Biochemist: The target is a Zn-dependent protease from Ahrensia: MAIEDTTKDWADRFAPDITTLEGIAHLAYAALPQEFRTLTANVPIHISEFPSEDITDDLGLESPFDILGLFEGEGASGKWTPGKKSSGNKLTLFRRAILDYWCENDETLHDIITHIIINELGMHYGLSEIQIADIENALD

The starting nanobody, numbered sequentially rather than by an antibody scheme, is: DVQLQESGGGLVQAGGSLRLSCAASGSLSSFNSVGWWRQAPGKEREFVARIFRNRNRNLADSVKGRFTISIDSAENTLALQMNRLKPEDTAVYYCFAADEGEYWGQGTQVTVSS

The predicted pose of the binder on its target:
């Protein structure tokens, strides 16, 4: 590909929007091992620009750019918490943090989003550190 | 192999703070995840906090808002800042790192008196 062709393609482009990241997340999830997808079925994946201030406060984050994704809900074997009323499971990816990480690192958006999905869902669905690492290594 | 060494444990009154550190012989940034688990007498180890290589953090519900986990890349150390400590936080705290295998420190005792 000629340098001029690549430059012209990017000069007229906007950064990937929420809809683009949603599409990437859908494709990334569909490509995961069947056992993992069966375990984590029916978890909606949403994209937001930034986490809420409540989230950054709860996690002790100095910046909304310090988190790329967050699972909320009880997962498969979540610890019972007194007073908790909601049990809906969801994964939210944070567009601005993902793009920031993408700019800093030699990784594709597909790989970045894939790793967030595996780590967040795996953790909350009872996978061990080794099981999570095995899934990540199997995709390489 | 990777060696992990915890420090910073001790006795503290309820409401107090402690900062745990974990020094590693290998680069902490090379692991898929690094973090802390704890074990109270007569109980199984329980998850406390972790940082994934992509910088995402997970904290147990029981410590959210009170504990902060961080990595100092220049010093190659993992830290756990523990604020507003409760007697229920009394446990041996273990540093861990995971990739193809799991590596664990020897543990450091944290005792919170009421």
């Amino acid at each position: 590909m000629a340098i001029e062709d690549t430059t012209k393609d990017w000069a007229d482009r906007f950064a990937p929007d929420i809809t683009t990241l949603e599409g990437i997340a859908h494709l990334a999830y569909a490509a995961l091992p069947q056992e993992f997808r069966t375990l984590t079925a029916n978890v909606p994946i949403h994209i937001s620009e930034f986490p809420s201030e409540d989230i950054t406060d709860d996690l002790g984050l100095e910046s909304p750019f310090d988190i790329l994704g967050l699972f909320e809900g009880e997962g498969a074997s979540g610890k019972w918490t007194p007073g908790k009323k909601s049990s809906g499971n969801k994964l939210t990816l944070f567009r601005r943090a993902i793009l920031d990480y993408w700019c800093e690192n030699d990784e594709t958006l597909h790989d970045i989003i894939t790793h967030i999905i595996i780590n967040e869902l795996g953790m909350h669905y009872g996978l061990s550190e080794i099981q999570i690492a095995d899934i990540e290594n199997a995709l390489d | 192999d990777v060696q992990l060494q915890e420090s910073g444990g001790g006795l503290v009154q309820a409401g107090g703070s402690l900062r745990l550190s974990c020094a590693a012989s290998g680069s902490l940034s090379s692991f898929n995840s690094v973090g802390w688990w704890r074990q109270a007498p007569g109980k199984e180890r329980e998850f406390v906090a972790r940082i994934f290589r992509n910088r995402n953090r997970n904290l147990a519900d029981s410590v959210k808002g009170r504990f902060t986990i961080s990595i100092d890349s220049a010093e190659n150390t993992l830290a756990l800042q523990m604020n507003r400590l409760k007697p229920e936080d009394t446990a041996v705290y273990y540093c861990f790192a995971a990739d193809e295998g799991e590596y664990w420190g020897q543990g450091t005792q944290v005792t919170v008196s009421s």

Structural biologist: All the structures and effects on binding here are computed estimates, untested by experiment.

Biochemist: How does Asn54Ile + Asn58His stack up against the starting design?

Structural biologist: Behind it, by prediction. Both positions lie in the binder's CDR2, where Asn54 rests against target Tyr101, and Asn58 hydrogen-bonds to target Glu120 and touches Met123. The variant has no reliable modeled placement, so neither mutation can be singled out. The start remains the incumbent.

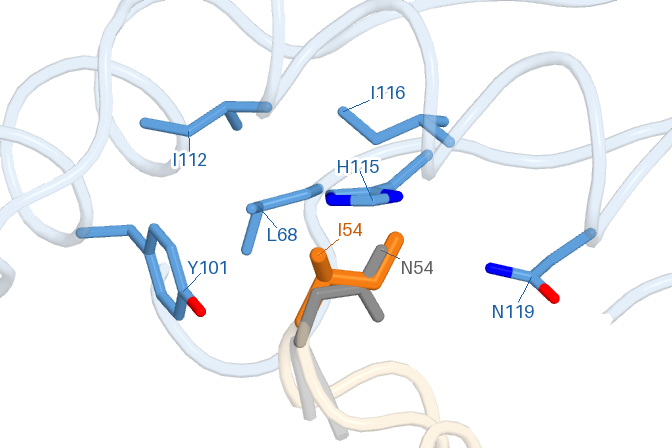
Asn54Ile near target Leu68, Tyr101 and Ile116, with the old side chain gray, the new one orange and target residues blue. Only one of the repeated predictions is pictured each time, with dashes for its possible hydrogen bonds; some don't hold up in repeat predictions, and the text doesn't count them.

Biochemist: Compare Ala98Val + Gly101Glu with the incumbent: which binds more tightly?

Structural biologist: The variant, by a large predicted margin, so both CDR3 mutations carry forward. Binder Ala98 only grazes target Glu129, whereas the bulkier valine sits against Glu129 and Ile130. Binder position 101 just brushes Ile130 either way, and binder Asn32 gains a hydrogen bond to target Glu136. Better packing by valine is a plausible cause, though it isn't tested alone.

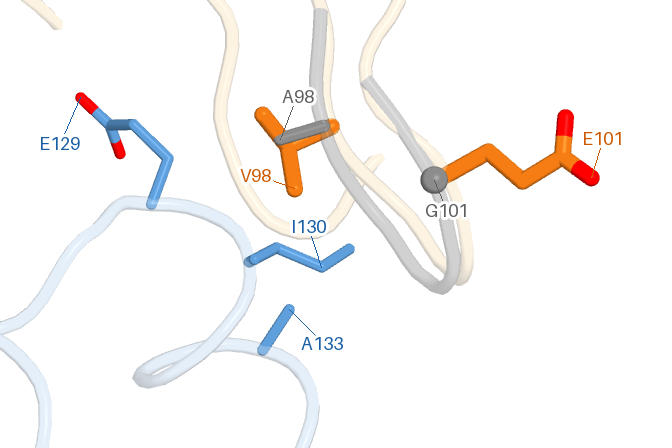
Ala98Val + Gly101Glu beside target Glu129, Ile130 and Ala133.

Biochemist: Is Arg50Ile + Arg57Glu harmful or helpful?

Structural biologist: Very harmful, the predictions suggest. In CDR2, Arg50 forms a salt bridge with target Glu129 and lies against Met123, while binder Arg57 touches target Leu61. No trustworthy pose emerges, but removing two positive charges and adding a negative one probably suits this acidic surface poorly.

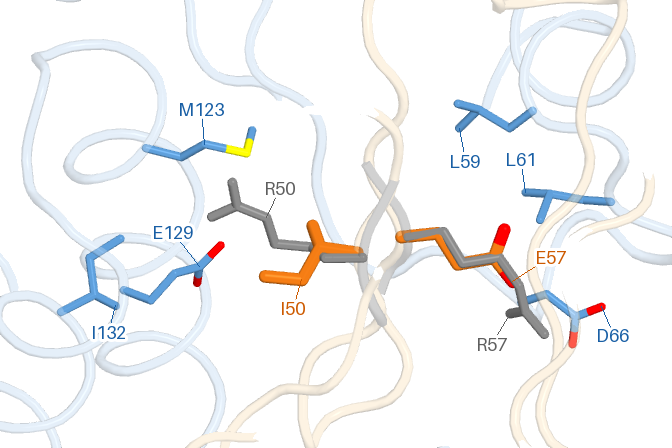
Arg50Ile + Arg57Glu laid onto the earlier pose, near target Leu61, Met123 and Glu129.

Biochemist: Is Arg50Asp + Phe52Leu likely to hurt the interaction?

Structural biologist: Yes, it is predicted to hurt badly. Aspartate would put a negative charge where the binder's Arg50 pairs with target Glu129, and leucine removes the CDR2 ring resting on target Asn119. Repulsion is only an inference, since the variant cannot be placed with confidence.

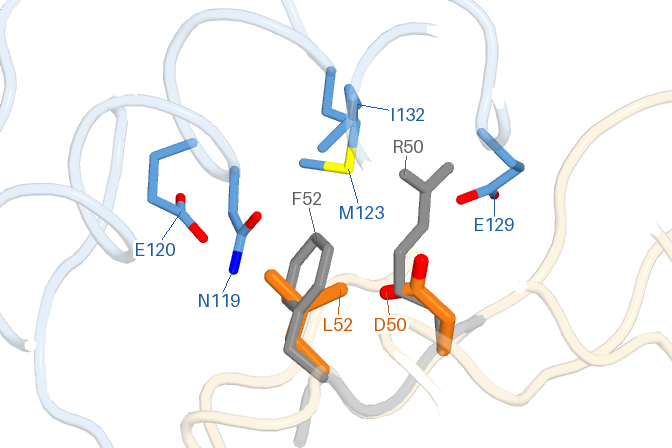
Arg50Asp + Phe52Leu laid onto the earlier pose, near target Asn119, Met123 and Glu129.

Biochemist: How does Asn56Phe + Leu59Ala fare against the incumbent?

Structural biologist: It falls behind in predicted binding. CDR2's Asn56 hydrogen-bonds to target Glu120 and the backbone of Leu68 and Gly69. Phenylalanine's side chain cannot do that, and in a shifted pose it lies against target Tyr101, Ile112, His115 and their neighbors. Binder Leu59 touches the target's own Leu59, while alanine merely skims target Met123. Hydrogen bonds from the binder's Asn32 and Ser33 also disappear.

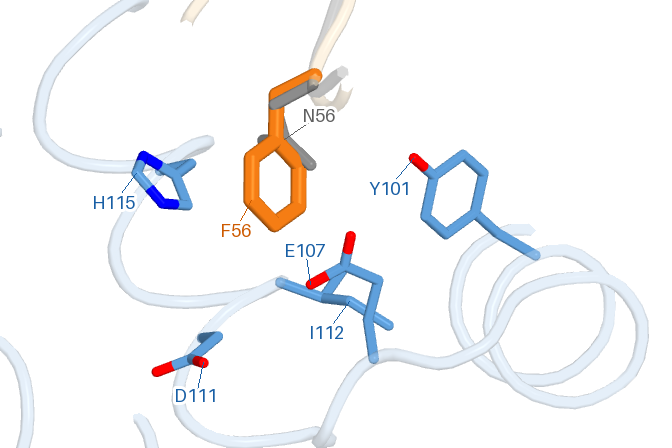
Asn56Phe near target Tyr101, Ile112 and His115, with the old binder laid onto the new pose.

Biochemist: Which binds more tightly, Phe52Leu + Arg55Glu or the incumbent?

Structural biologist: The incumbent, by a wide computed margin. Its Phe52 contacts target Asn119, and its Arg55, also in CDR2, forms a salt bridge with target Glu104. Reversing that charge probably turns attraction into repulsion, though there is no dependable pose to show it.

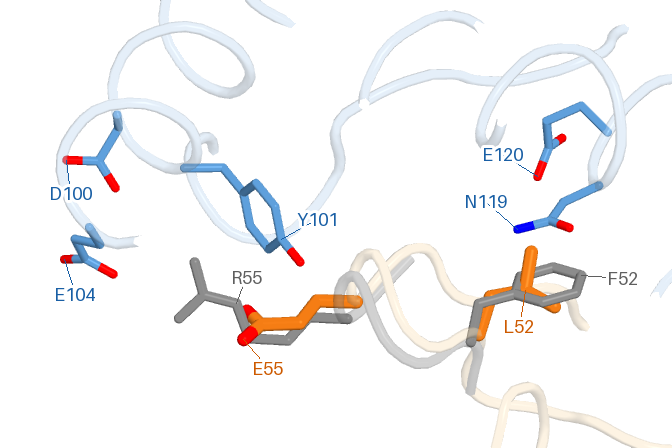
Phe52Leu + Arg55Glu laid onto the earlier pose, near target Asp100, Glu104 and Asn119.

Biochemist: Does Arg50Gly + Phe96Leu help or harm?

Structural biologist: It harms greatly, according to the prediction. Glycine keeps no stable contact, giving up arginine's hold on target Met123 and Glu129. In CDR3, Leu96 still touches Glu129 as phenylalanine does. The pose shifts, and binder Asn32 and Asn54 lose contacts. The missing salt bridge is the likelier cause, but the pair doesn't isolate it.

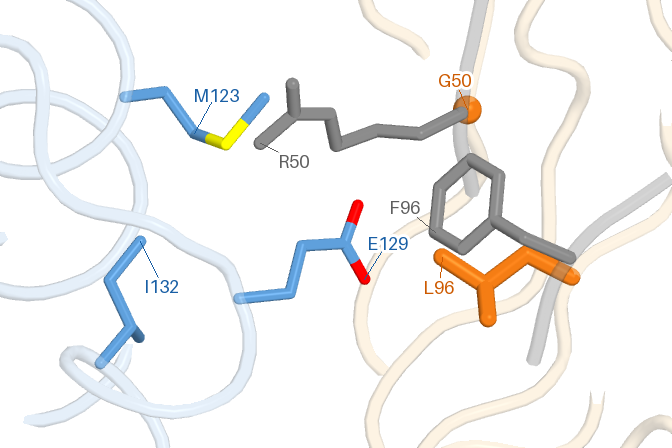
Arg50Gly + Phe96Leu beside target Met123, Glu129 and Ile132.

Biochemist: Would Asn54Ile + Arg57Met hurt the interaction?

Structural biologist: No, it is expected to help, and it becomes the incumbent. Where asparagine touches only target Tyr101, isoleucine also reaches Leu68 and Ile116, a hydrophobic patch that suits it. Binder Met57 preserves the contact with target Leu61, and binder Arg50 gains hydrogen bonds to target Asn119. That casts suspicion on Asn58His in the first round, although the rest of the binder differs too.

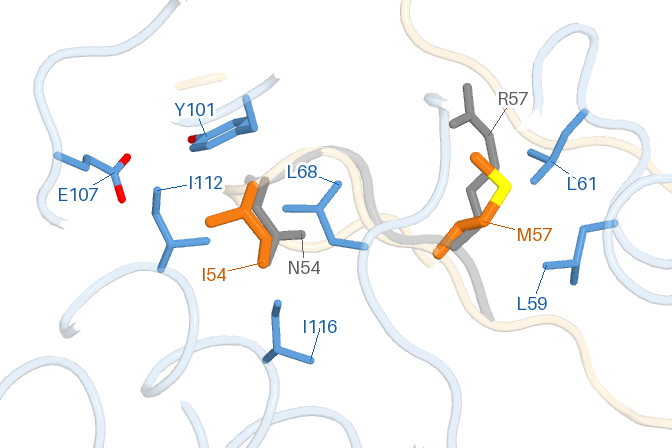
Asn54Ile + Arg57Met near target Leu61, Leu68, Tyr101 and Ile116.

Biochemist: How does Phe52Ser + Ile54Tyr stack up against that design?

Structural biologist: Ahead of it in the predictions, so both mutations are kept. Tyrosine retains target Tyr101 and trades Leu68 and Ile116 for Glu107, Ile112 and His115, with a hydrogen bond to Glu107. A ring with a polar tip seems well matched to that mixed surface. Binder Ser52 still touches target Asn119. Nearby, binder Asn56 moves a hydrogen bond from the target backbone at Leu68 to Ile116, and binder Arg50 loses some contact with Asn119. Either mutation could contribute to the gain.

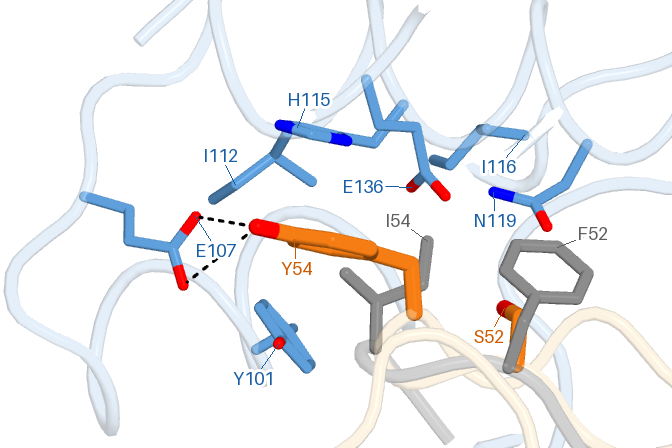
Phe52Ser + Ile54Tyr among target Tyr101, Glu107, Ile112, His115 and Asn119.

Biochemist: Between Tyr54Glu + Val98Ala and the incumbent, which is the tighter binder?

Structural biologist: The incumbent is predicted to be far tighter. Binder Glu54 keeps much of tyrosine's packing and hydrogen-bonds to target His115, but it brings a negative charge close to target Glu107 and Glu136. Binder Ala98 loses valine's contact with target Ile130. Repulsion and poorer packing may both count.

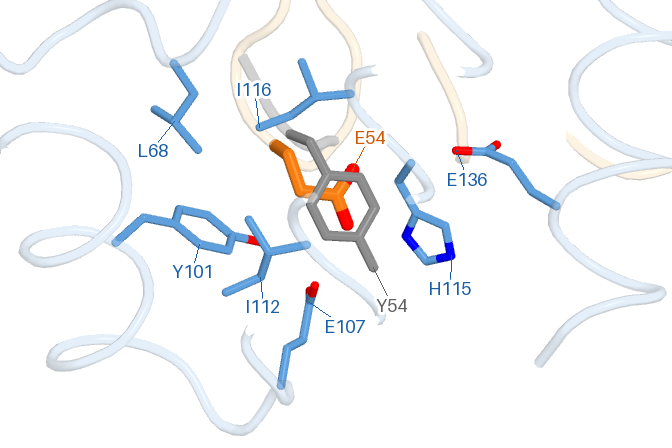
Tyr54Glu near target Tyr101, Glu107, His115 and Glu136.

Biochemist: Is Asn58Tyr + Glu100Lys helpful or harmful?

Structural biologist: Strongly harmful, as modeled. Tyrosine keeps asparagine's contacts with target Glu120 and Met123 and adds Asn119, while CDR3 position 100 hardly reaches the target with either residue. Those contacts don't explain the drop. The bulky ring may disturb its neighbors, since binder Ser33 loses its hydrogen bond to target Glu129, and binder Arg50 and Ser52 lose packing.

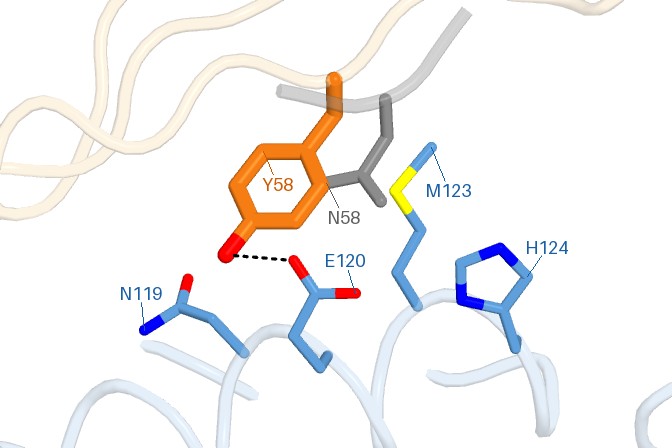
Asn58Tyr beside target Asn119, Glu120, Met123 and His124.

Biochemist: Is Asn32Lys + Arg55Gly likely to weaken binding?

Structural biologist: Yes, the predicted loss is large. Binder Arg55 pairs with target Glu104, hydrogen-bonds to the Phe65 backbone and lies along Asp66, Leu68 and Tyr101. Glycine leaves only a faint touch on Asp66. In CDR1, Lys32 keeps asparagine's contacts with target Ala133 and Asn137 but drops the hydrogen bond to Glu136. Losing arginine's charge and reach probably matters more.

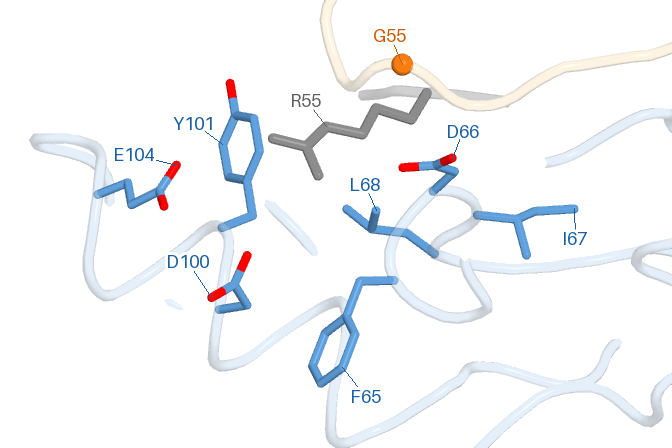
Arg55Gly near target Phe65, Asp66, Leu68, Tyr101 and Glu104.

Biochemist: Where does Asn32Arg + Glu100Thr stand against the incumbent?

Structural biologist: Roughly level in predicted binding, so the incumbent stays. Binder Arg32 gains a salt bridge with target Asp140 but loses the hydrogen bond to Glu136, possibly an even trade. Binder Thr100, like the glutamate, scarcely meets target Ile130 and Asn137.

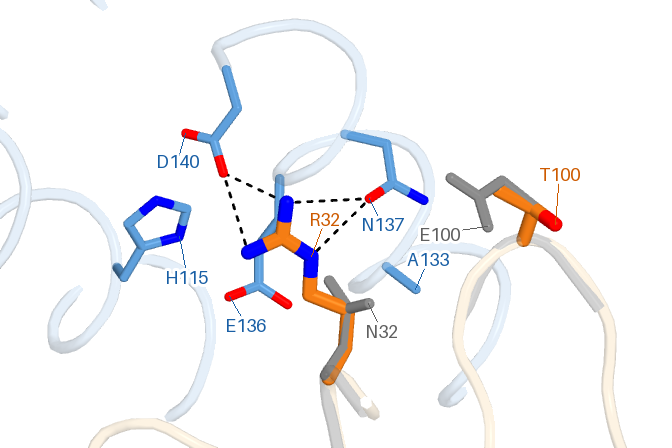
Asn32Arg + Glu100Thr near target Ala133, Glu136, Asn137 and Asp140.

Biochemist: Compare Arg50Asp + Ser52Arg with the incumbent: which holds the target more tightly?

Structural biologist: The incumbent, by far, in the predictions. Its Arg50 engages target Asn119, Met123 and Glu129, and its Ser52 touches Asn119. A new arginine two positions along apparently cannot compensate for the charge reversal, though without a credible pose the details are unknown.

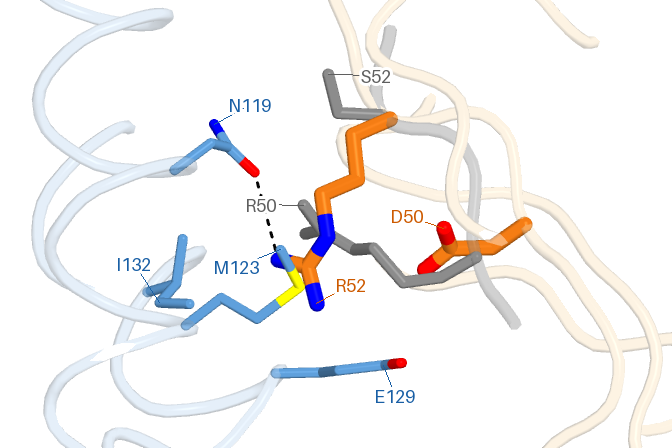
Arg50Asp + Ser52Arg laid onto the earlier pose, near target Asn119, Met123 and Glu129.

Biochemist: Is Tyr54Asp + Leu59Glu harmful or helpful?

Structural biologist: Severely harmful, by prediction. The binder adopts a different pose, with its Asp54 hydrogen-bonding to target His26 instead of occupying tyrosine's site around target Tyr101 and Glu107. Binder position 59 goes from a glancing contact to nothing steady. Two extra negative charges plausibly disfavor the acidic site.

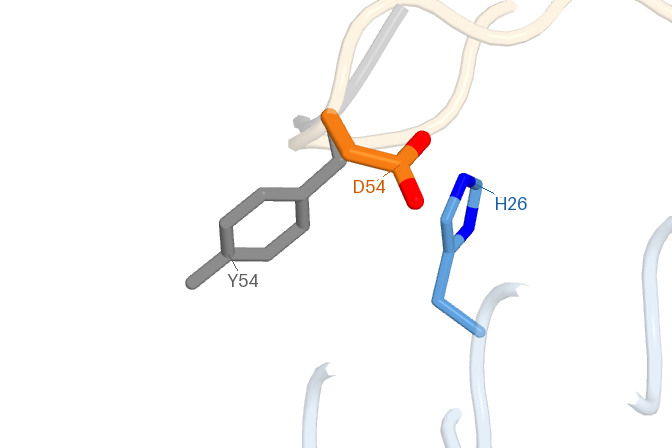
Tyr54Asp beside target His26, with the old binder laid onto the new pose.

Biochemist: Which design comes out best overall?

Structural biologist: The incumbent from round nine, predicted to bind far better than the start. It carries Phe52Ser + Asn54Tyr + Arg57Met + Ala98Val + Gly101Glu, and its interface is modeled with confidence. Its sequence is: DVQLQESGGGLVQAGGSLRLSCAASGSLSSFNSVGWWRQAPGKEREFVARISRYRNMNLADSVKGRFTISIDSAENTLALQMNRLKPEDTAVYYCFAVDEEEYWGQGTQVTVSS

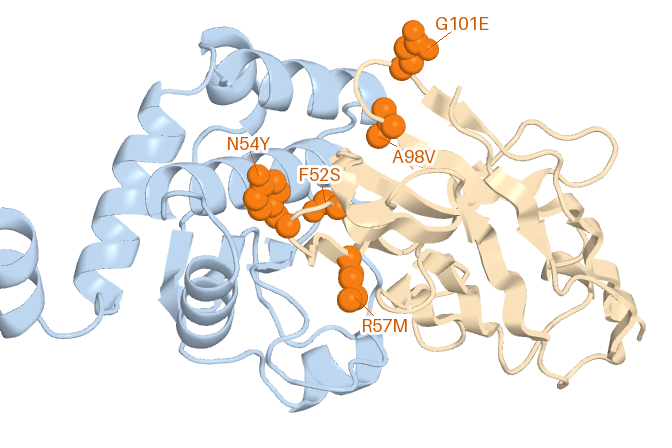
The final complex, with the target pale blue, the binder pale orange and side chains that differ from the start as orange spheres.

Biochemist: What does this target want from a binder?

Structural biologist: The predictions favor positive charge placed against particular acidic residues, with close packing around it. Because the mutations come in pairs, each preference is an inference. Binder Arg50 and Arg55 appear to anchor the interface at target Glu129 and Glu104, and every variant replacing either fares far worse.

At binder position 54, the favored side chains are hydrophobic or aromatic, with tyrosine in the best design covering target Tyr101, Ile112 and His115 and bonding to Glu107. Valine at binder 98 supplies packing against target Ile130. Small polar residues look best at binder 56 and 58, whose asparagines hydrogen-bond to target Glu120, while binder Ser33 bonds to target Glu129. There is more latitude elsewhere in the binder, which accepts serine at 52, methionine at 57, and arginine at 32 together with threonine at 100.

The predictions argue against rings at binder 56 or 58, and above all against acidic side chains at 50, 54 or 55, where they would face the target's own glutamates.